# Interface Requirements of a Nanobody Against a DHH Family Phosphoesterase

Target, a DHH family phosphoesterase from Bacillaceae: LAVSVNIAKFKGELLSSLEPRESGLAVFKLPKELLNEYGVSADETHTFVGIAGDIKGIHAWVFFVEEEDVIRVRLRSKGPVINEVAAQFNGGGHPMASGAKVYSWDEADQLIESLDQVCREFEG

Starting nanobody: QVQLVESGGGLVQPGRSLRLSCAASGYTGKIDTVAWYRQAPGKQRELVASIYGESSLYYADSVKGRFTISRDNGKNTVYLQMNSLKPEDTAVYYCNVDALDYWGQGTQVTVSS

Backbone model:
């Protein structure tokens, strides 16, 4: 599917600021201000949830998308089983692709640390 | 807006088969994950089967070997073939895409002797 120019620019911003952890975890935080700057709605972020899937060295990645009263979380993996982490944070799903919800950026950081641990323990 | 419409449920005897269909519309972009969930009265919704990407399959232990999830390539249609149905499979079945927090009305499956 073709993407609009603003989506393409947004993906470029996300990739250019990417700092993968040594565990192989990539984290994408998308606060409202960033979404608004690029004219991207929270719903549209689904179109590029796979953005890190072909990057060497990344085992799993997570999107935090800020909405009105919740931060919606999308977890993806190429190896580590991540759906148990999602279940700890009001979510669940497929072992390699799950959703969750957090209600503050502090809670997002807790999810990141749990997911980082899963990635560190992974032998892929 | 995203719409999920499940169909194919019904009342069947134990040991019989049903095939569920789900049409997803209003979704922009490629669907990366498709899934079937079920919810029995008084219980939490549980994941039954899922496909991630092209071929990563998941099945709950209670349905392995009896249920098969599939999708049309390049289309937004998801299927669940349910063989050797048991009374324990009685539930409302829901499809889901990309782990979205959107749910349709589901389709009732009742397995009764």
């Amino acid at each position: 599917l073709a993407v609009s120019v603003n989506i393409a620019k947004f993906k470029g911003e996300l990739l250019s600021s990417l700092e993968p952890r040594e565990s192989g975890l990539a984290v994408f935080k998308l606060p409202k201000e960033l979404l608004n700057e690029y004219g991207v709605s929270a719903d549209e972020t689904h179109t590029f949830v796979g953005i890190a899937g072909d990057i060497k060295g990344i085992h799993a990645w997570v999107f935090f998308v800020e909405e009105e009263d919740v931060i919606r979380v999308r977890l993806r993996s190429k190896g580590p089983v991540i759906n148990e982490v999602a279940a700890q944070f009001n979510g669940g799903g497929h072992p390699m692709a799950s959703g969750a919800k957090v209600y503050s950026w502090d809670e997002a950081d807790q999810l990141i640390e749990s997911l980082d641990q899963v990635c560190r323990e992974f032998e892929g | 807006q995203v719409q999920l419409v499940e169909s194919g449920g019904g009342l069947v005897q134990p040991g019989r088969s049903l095939r569920l269909s789900c049409a997803a519309s209003g979704y922009t972009g490629k669907i990366d994950t498709v899934a079937w969930y079920r919810q029995a009265p008084g219980k939490q919704r549980e994941l039954v089967a899922s496909i991630y990407g092209e071929s990563s399959l998941y099945y709950a232990d209670s349905v392995k070997g009896r249920f098969t999830i599939s999708r049309d390539n390049g289309k937004n249609t998801v299927y669940l073939q349910m063989n050797s149905l048991k009374p324990e499979d009685t539930a409302v079945y829901y499809c889901n895409v990309d782990a979205l927090d959107y749910w349709g009305q589901g389709t009732q499956v009742t397995v009764s002797s």

The site combined a basic patch (target Arg72, Arg74, Arg76 and Lys101) with a stretch from Gly91 to Ala100, in which small residues flanked His94, Pro95 and Met96. In the starting complex, binder Asp32 formed a salt bridge with target Arg76, and binder Asp101 paired with target Arg72 and Lys101. The binder's CDR2 gathered around target His94, while binder Tyr102 hydrogen-bonded to target Asp43.

All structures and binding outcomes described here were computed, and none was measured. Residues are numbered sequentially along each chain, without an antibody numbering scheme. Each mutant was made from and compared with the template, meaning the best nanobody up to that point.

## CDR1 and its neighbouring loops

The mutant T28V/S56P/D98T/L100W was predicted to bind far more weakly than the starting template, and no reliable complex emerged. Binder Ser56 had made a backbone hydrogen bond to target His94, whereas the other three residues had only grazed the target. Proline may have distorted CDR2, or tryptophan may have crowded target Arg74, but the effects could not be separated.

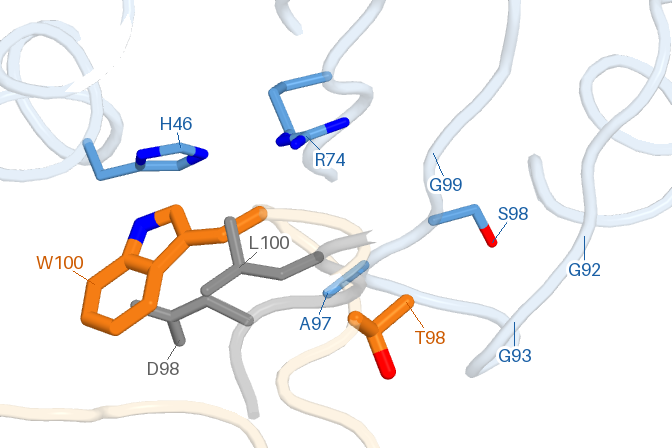
L100W and D98T laid onto the template's pose near target Arg74, Gly92 and Ser98, with old side chains gray, new ones orange and target residues blue. Here and below, any dashes link polar atoms that lie close in one sampled model; the discussion ignores those that don't recur across predictions.

With T33V, computed binding went up, and this mutant became the template. Binder Thr33 had only brushed target His94 and Ala97, whereas valine packed against Ala97. The two side chains are similar in size and shape, so the gain probably came from offering a methyl group instead of a hydroxyl to a nonpolar neighbour.

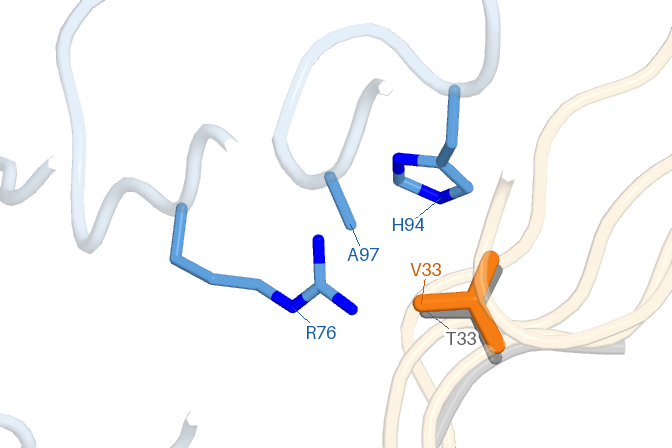
T33V beside target Arg76, His94 and Ala97.

Computed binding fell sharply for G29L/I31L/D32Y/D101E, which could not be placed with confidence. Binder Gly29 and Ile31 had lacked stable contacts, but Asp32 and Asp101 had formed salt bridges with target Arg76 and Lys101, respectively. Removing one acid and lengthening the other plausibly spoiled the match to the basic patch.

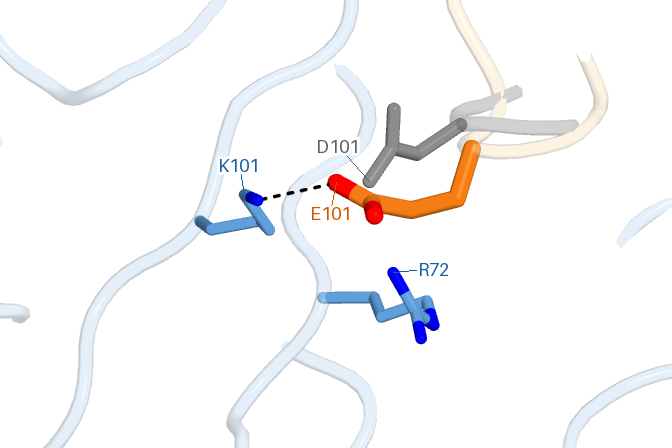
D101E with target Arg72 and Lys101.

## CDR2 and the target's His94 loop

S50L lowered computed binding greatly and left the pose uncertain. Binder Ser50 had rested directly against target His94, which suggested that there was too little room for a branched leucine.

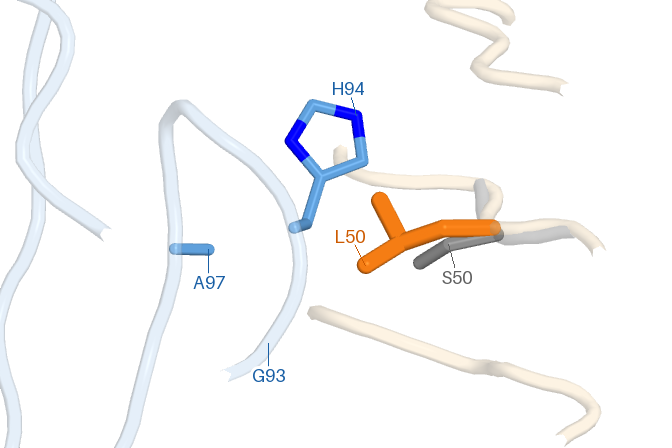
S50L laid onto the template's pose near target Gly93, His94 and Ala97.

Y27L/L57S/Y58Q/D98T was predicted to bind more weakly. Binder Leu27 kept little of the tyrosine's packing on target His46, and position 57 remained marginal. Binder Gln58 retained the contact with target Pro95 and added His94, while Thr98 settled against target Ser98. These new contacts may not have compensated for losing two aromatic rings.

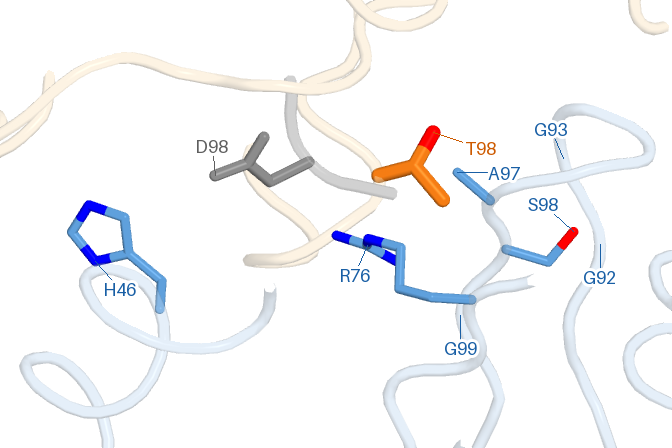
D98T among target His46, Arg76 and Ser98.

Y52H sent computed binding steeply down, with no dependable pose. Binder Tyr52 had lain against target Arg76, His94, Met96 and Ala97. Histidine is also aromatic, but its smaller, more polar ring probably could not cover the same surface.

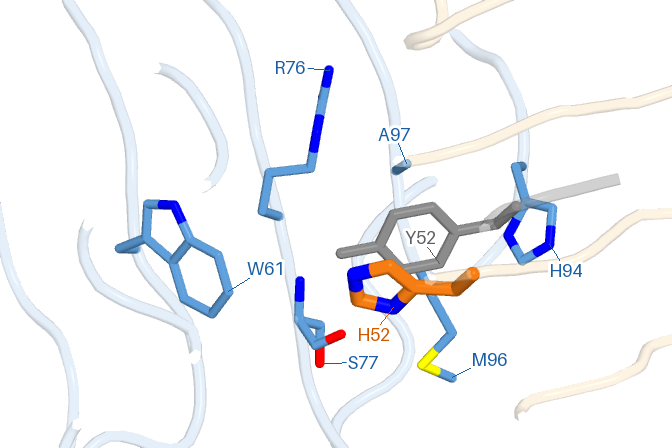
Y52H facing target Arg76, His94, Met96 and Ala97.

For S50K, the prediction was much weaker binding. No convincing arrangement replaced the one in which binder Ser50 met target His94. Lysine brought positive charge toward an already basic site, but because neutral leucine had also fared badly, size was the simpler explanation.

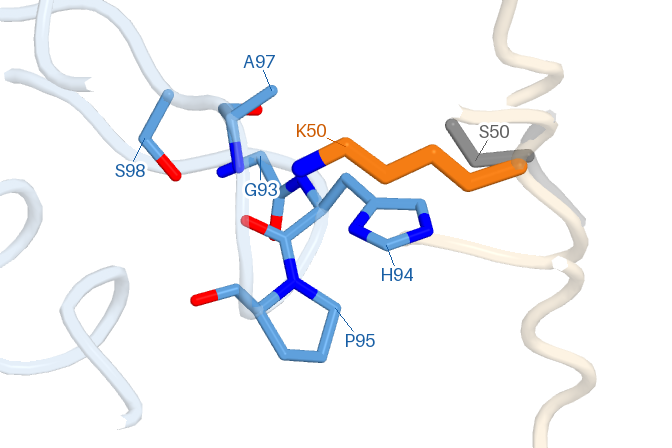
S50K laid onto the template's pose near target Gly93, His94 and Pro95.

The mutant I51K/S56T/D101E/Y102F showed a large drop in computed binding. Binder Lys51 stayed peripheral, and Thr56 kept the backbone hydrogen bond to target His94 but lost the serine's additional hydrogen bond to it. Binder Glu101 paired with target Arg72 and Arg74 instead of Lys101, while Phe102, lacking a hydroxyl, lost the bond to target Asp43. Elsewhere, binder Leu100 gained contact with target Gly92, and framework Leu47 left target Gly93. The lost hydrogen bonds may have mattered, although no mutation was isolated.

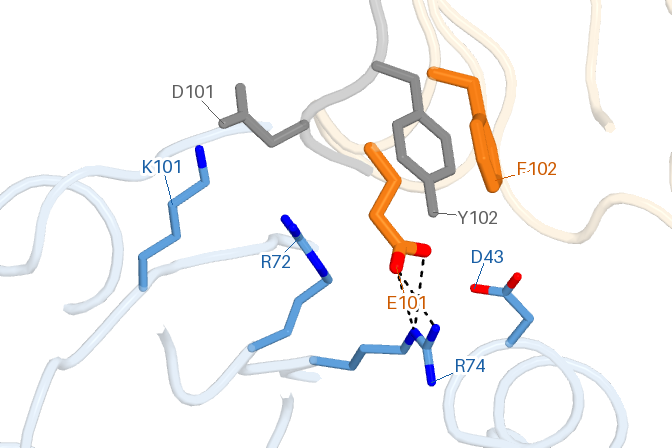
D101E and Y102F with target Asp43, Arg72, Arg74 and Lys101.

L57P was predicted to bind far more weakly. Binder Leu57 had hardly reached target His94, yet with proline there, neighbouring Ser56 lost its backbone hydrogen bond to that histidine. Proline restricts the main chain, so position 57 probably mattered through the shape of CDR2.

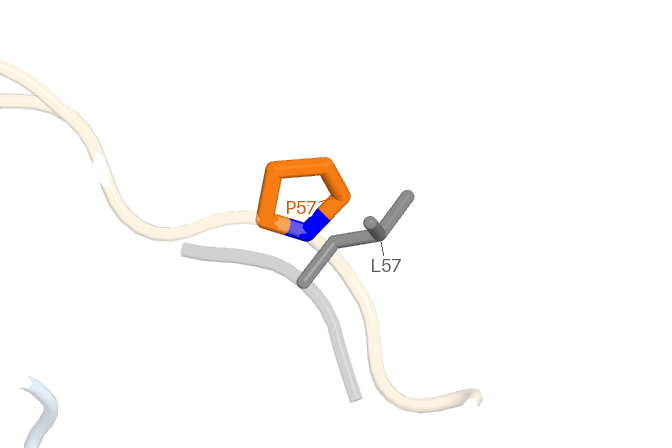
L57P, with no target residue close enough to be drawn.

## The surface around target Arg76 and Ala97

Computed binding went far down with V33K, and no pose could be trusted. Binder Val33 had fitted against target Ala97. A long, charged lysine probably suited neither that compact nonpolar contact nor the positive charge of nearby target Arg76.

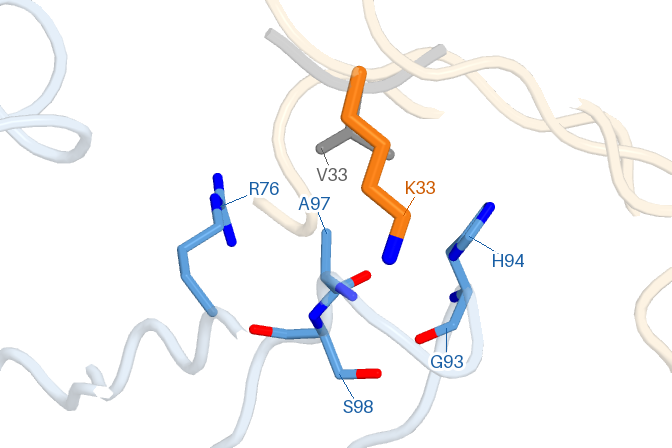
V33K laid onto the template's pose near target Arg76, His94 and Ala97.

D32N/I51Y/Y52I/S56Y was expected to bind much more weakly and gave no well-defined complex. It removed both the charge of binder Asp32 and the ring of Tyr52, which had each engaged target Arg76. It also put bulky tyrosines at two positions near target His94, and any of these changes could have contributed.

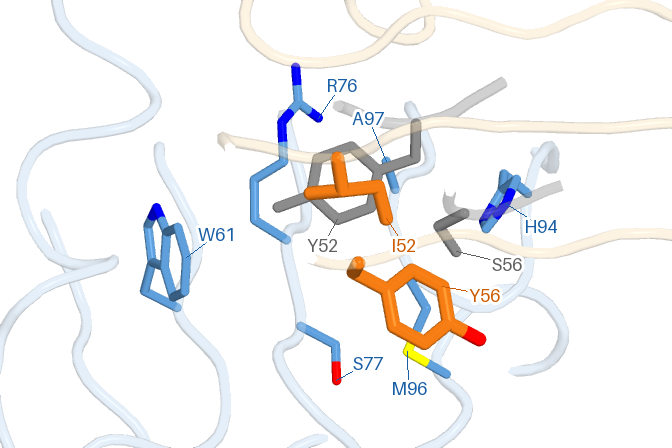
Y52I and S56Y near target Arg76, His94 and Met96.

T28S/V33D/Y52W/Y58T reduced computed binding severely, leaving the pose unresolved. In the template, binder Thr28 had made a backbone hydrogen bond to target His46, and binder Tyr58 had leaned on target Pro95. Besides disturbing these, the mutant may have paid for placing a carboxylate against target Ala97 or an oversized ring at binder position 52.

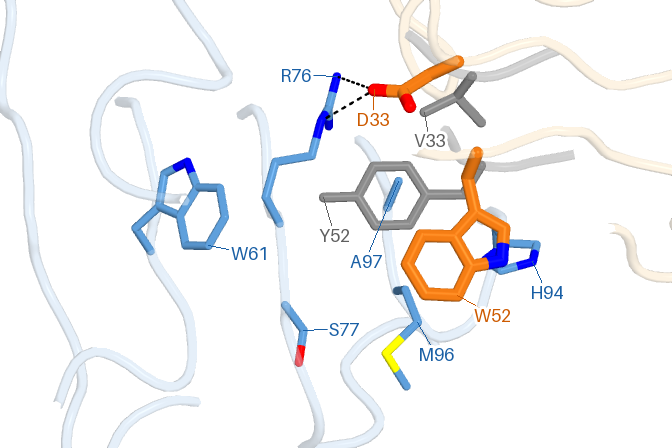
Y52W and V33D near target Arg76, Met96 and Ala97.

## CDR3 and the wider interface

I31L/S56N/L57I/L100I was predicted to bind more tightly and became the template, retaining T33V. Where binder Leu100 had only skimmed target Arg74, Ile100 packed against target Gly91, Gly99, Ala100 and Lys101. Binder Leu31 still made no stable contact, Asn56 kept only the backbone hydrogen bond to target His94, and Ile57 remained marginal. Glycine and alanine leave the backbone accessible to a nonpolar side chain, so the new packing was a plausible source of the gain, but the result belonged to all four mutations together.

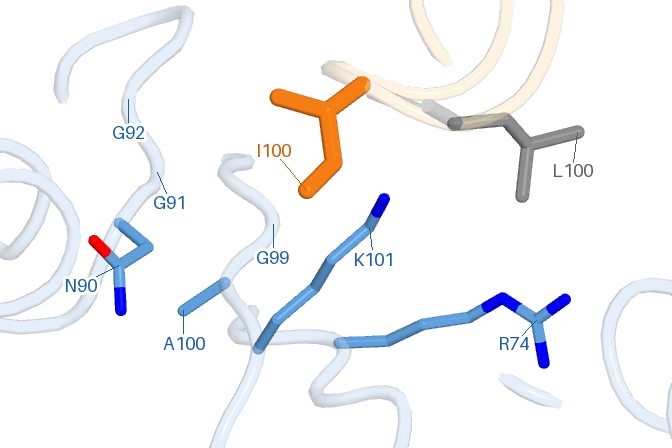
L100I with target Arg74, Gly91, Gly99, Ala100 and Lys101.

With V34M, computed binding dropped far below that of the new template, and the pose became uncertain. Contacts did not explain this, since binder Val34 had no persistent partner on the target. Methionine may have disturbed the nanobody's own packing beneath CDR1.

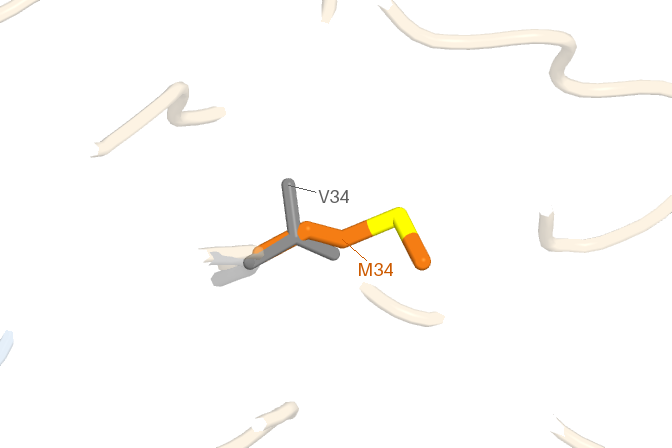
V34M laid onto the template's pose, with no target residue close enough to be drawn.

## Contacts along the basic patch

Y52V was predicted to bind much more weakly. Valine still touched target His94 and Ala97 but no longer reached Arg76 or Met96. Together with Y52H, this suggested that binder position 52 needed the reach and broad face of tyrosine.

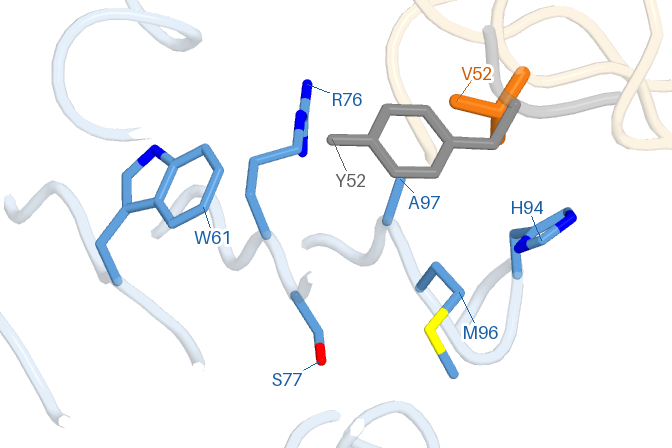
Y52V facing target Arg76, His94, Met96 and Ala97.

A steep fall in computed binding followed G29I/D32S/Y58F/I100R, for which no credible pose was found. Serine removed the charge that had paired with target Arg76, and arginine put a positive group where binder Ile100 had met target Lys101. Both changes probably worsened the electrostatic fit, although the mutations at binder Gly29, near target Leu1, and Tyr58, on target Pro95, could also have contributed.

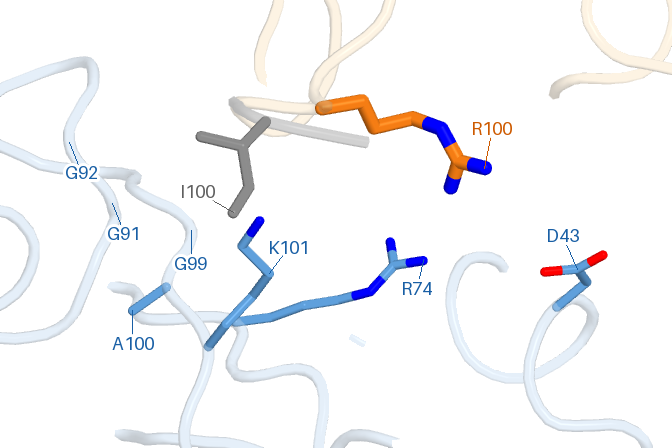
I100R near target Asp43, Arg74 and Lys101.

For V33L/S50P/Y52S/D101H, computed binding went down markedly. Binder Leu33 and Pro50 preserved the contacts with target Ala97 and His94, respectively, but Ser52 scarcely reached either. Binder His101 lay against target Arg72 and Lys101, replacing the salt bridges that Asp101 made to Arg72 and Arg74 in this template. Binder Tyr27 and Tyr102 gained hydrogen bonds to target His46 and Asp43, and binder Asp98 gained a salt bridge to target Arg74. These additions apparently did not offset the losses.

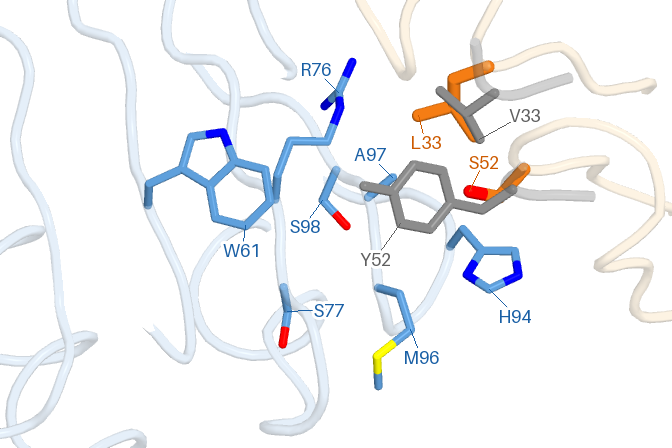
Y52S and V33L near target Arg76, His94, Met96 and Ala97.

## What the target asks of a binder

The best design carried I31L/T33V/S56N/L57I/L100I. It was predicted to bind far more tightly than the starting nanobody, although its interface was modelled with only moderate confidence.

Final nanobody: QVQLVESGGGLVQPGRSLRLSCAASGYTGKLDVVAWYRQAPGKQRELVASIYGESNIYYADSVKGRFTISRDNGKNTVYLQMNSLKPEDTAVYYCNVDAIDYWGQGTQVTVSS

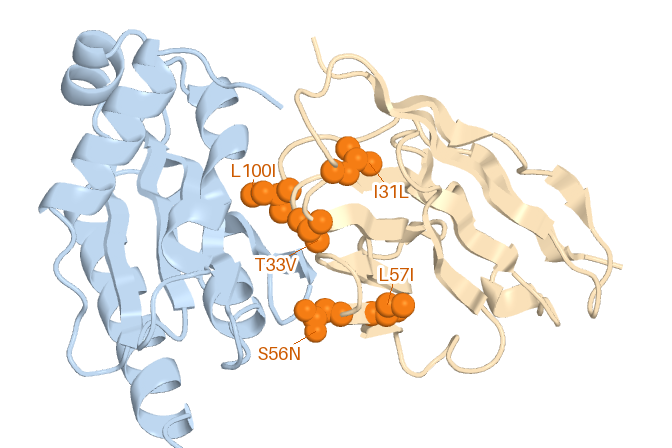
The whole final complex, with the target pale blue, the binder pale orange and side chains that differ from the start as orange spheres.

The predictions favored a binder that fitted closely around the target's His94 loop. Single mutations gave the clearest support, pointing to a small residue at binder position 50, tyrosine at 52 and a compact nonpolar valine at 33. The best design also kept a backbone hydrogen bond from binder position 56 to target His94, binder Tyr58 on target Pro95, and binder Tyr27 and Thr28 at target His46.

On the less direct evidence of combined mutations, the predictions favored aspartates at binder positions 32 and 101, facing the basic patch, and isoleucine at 100, against the target's glycine-rich surface. They disfavored bulky side chains at binder position 50, smaller ones at 52, lysine at 33 and, more tentatively, any loss of negative charge opposite the target's arginines. They also argued against proline at 57 and methionine at 34, positions that made little or no contact but probably supported the binding loops.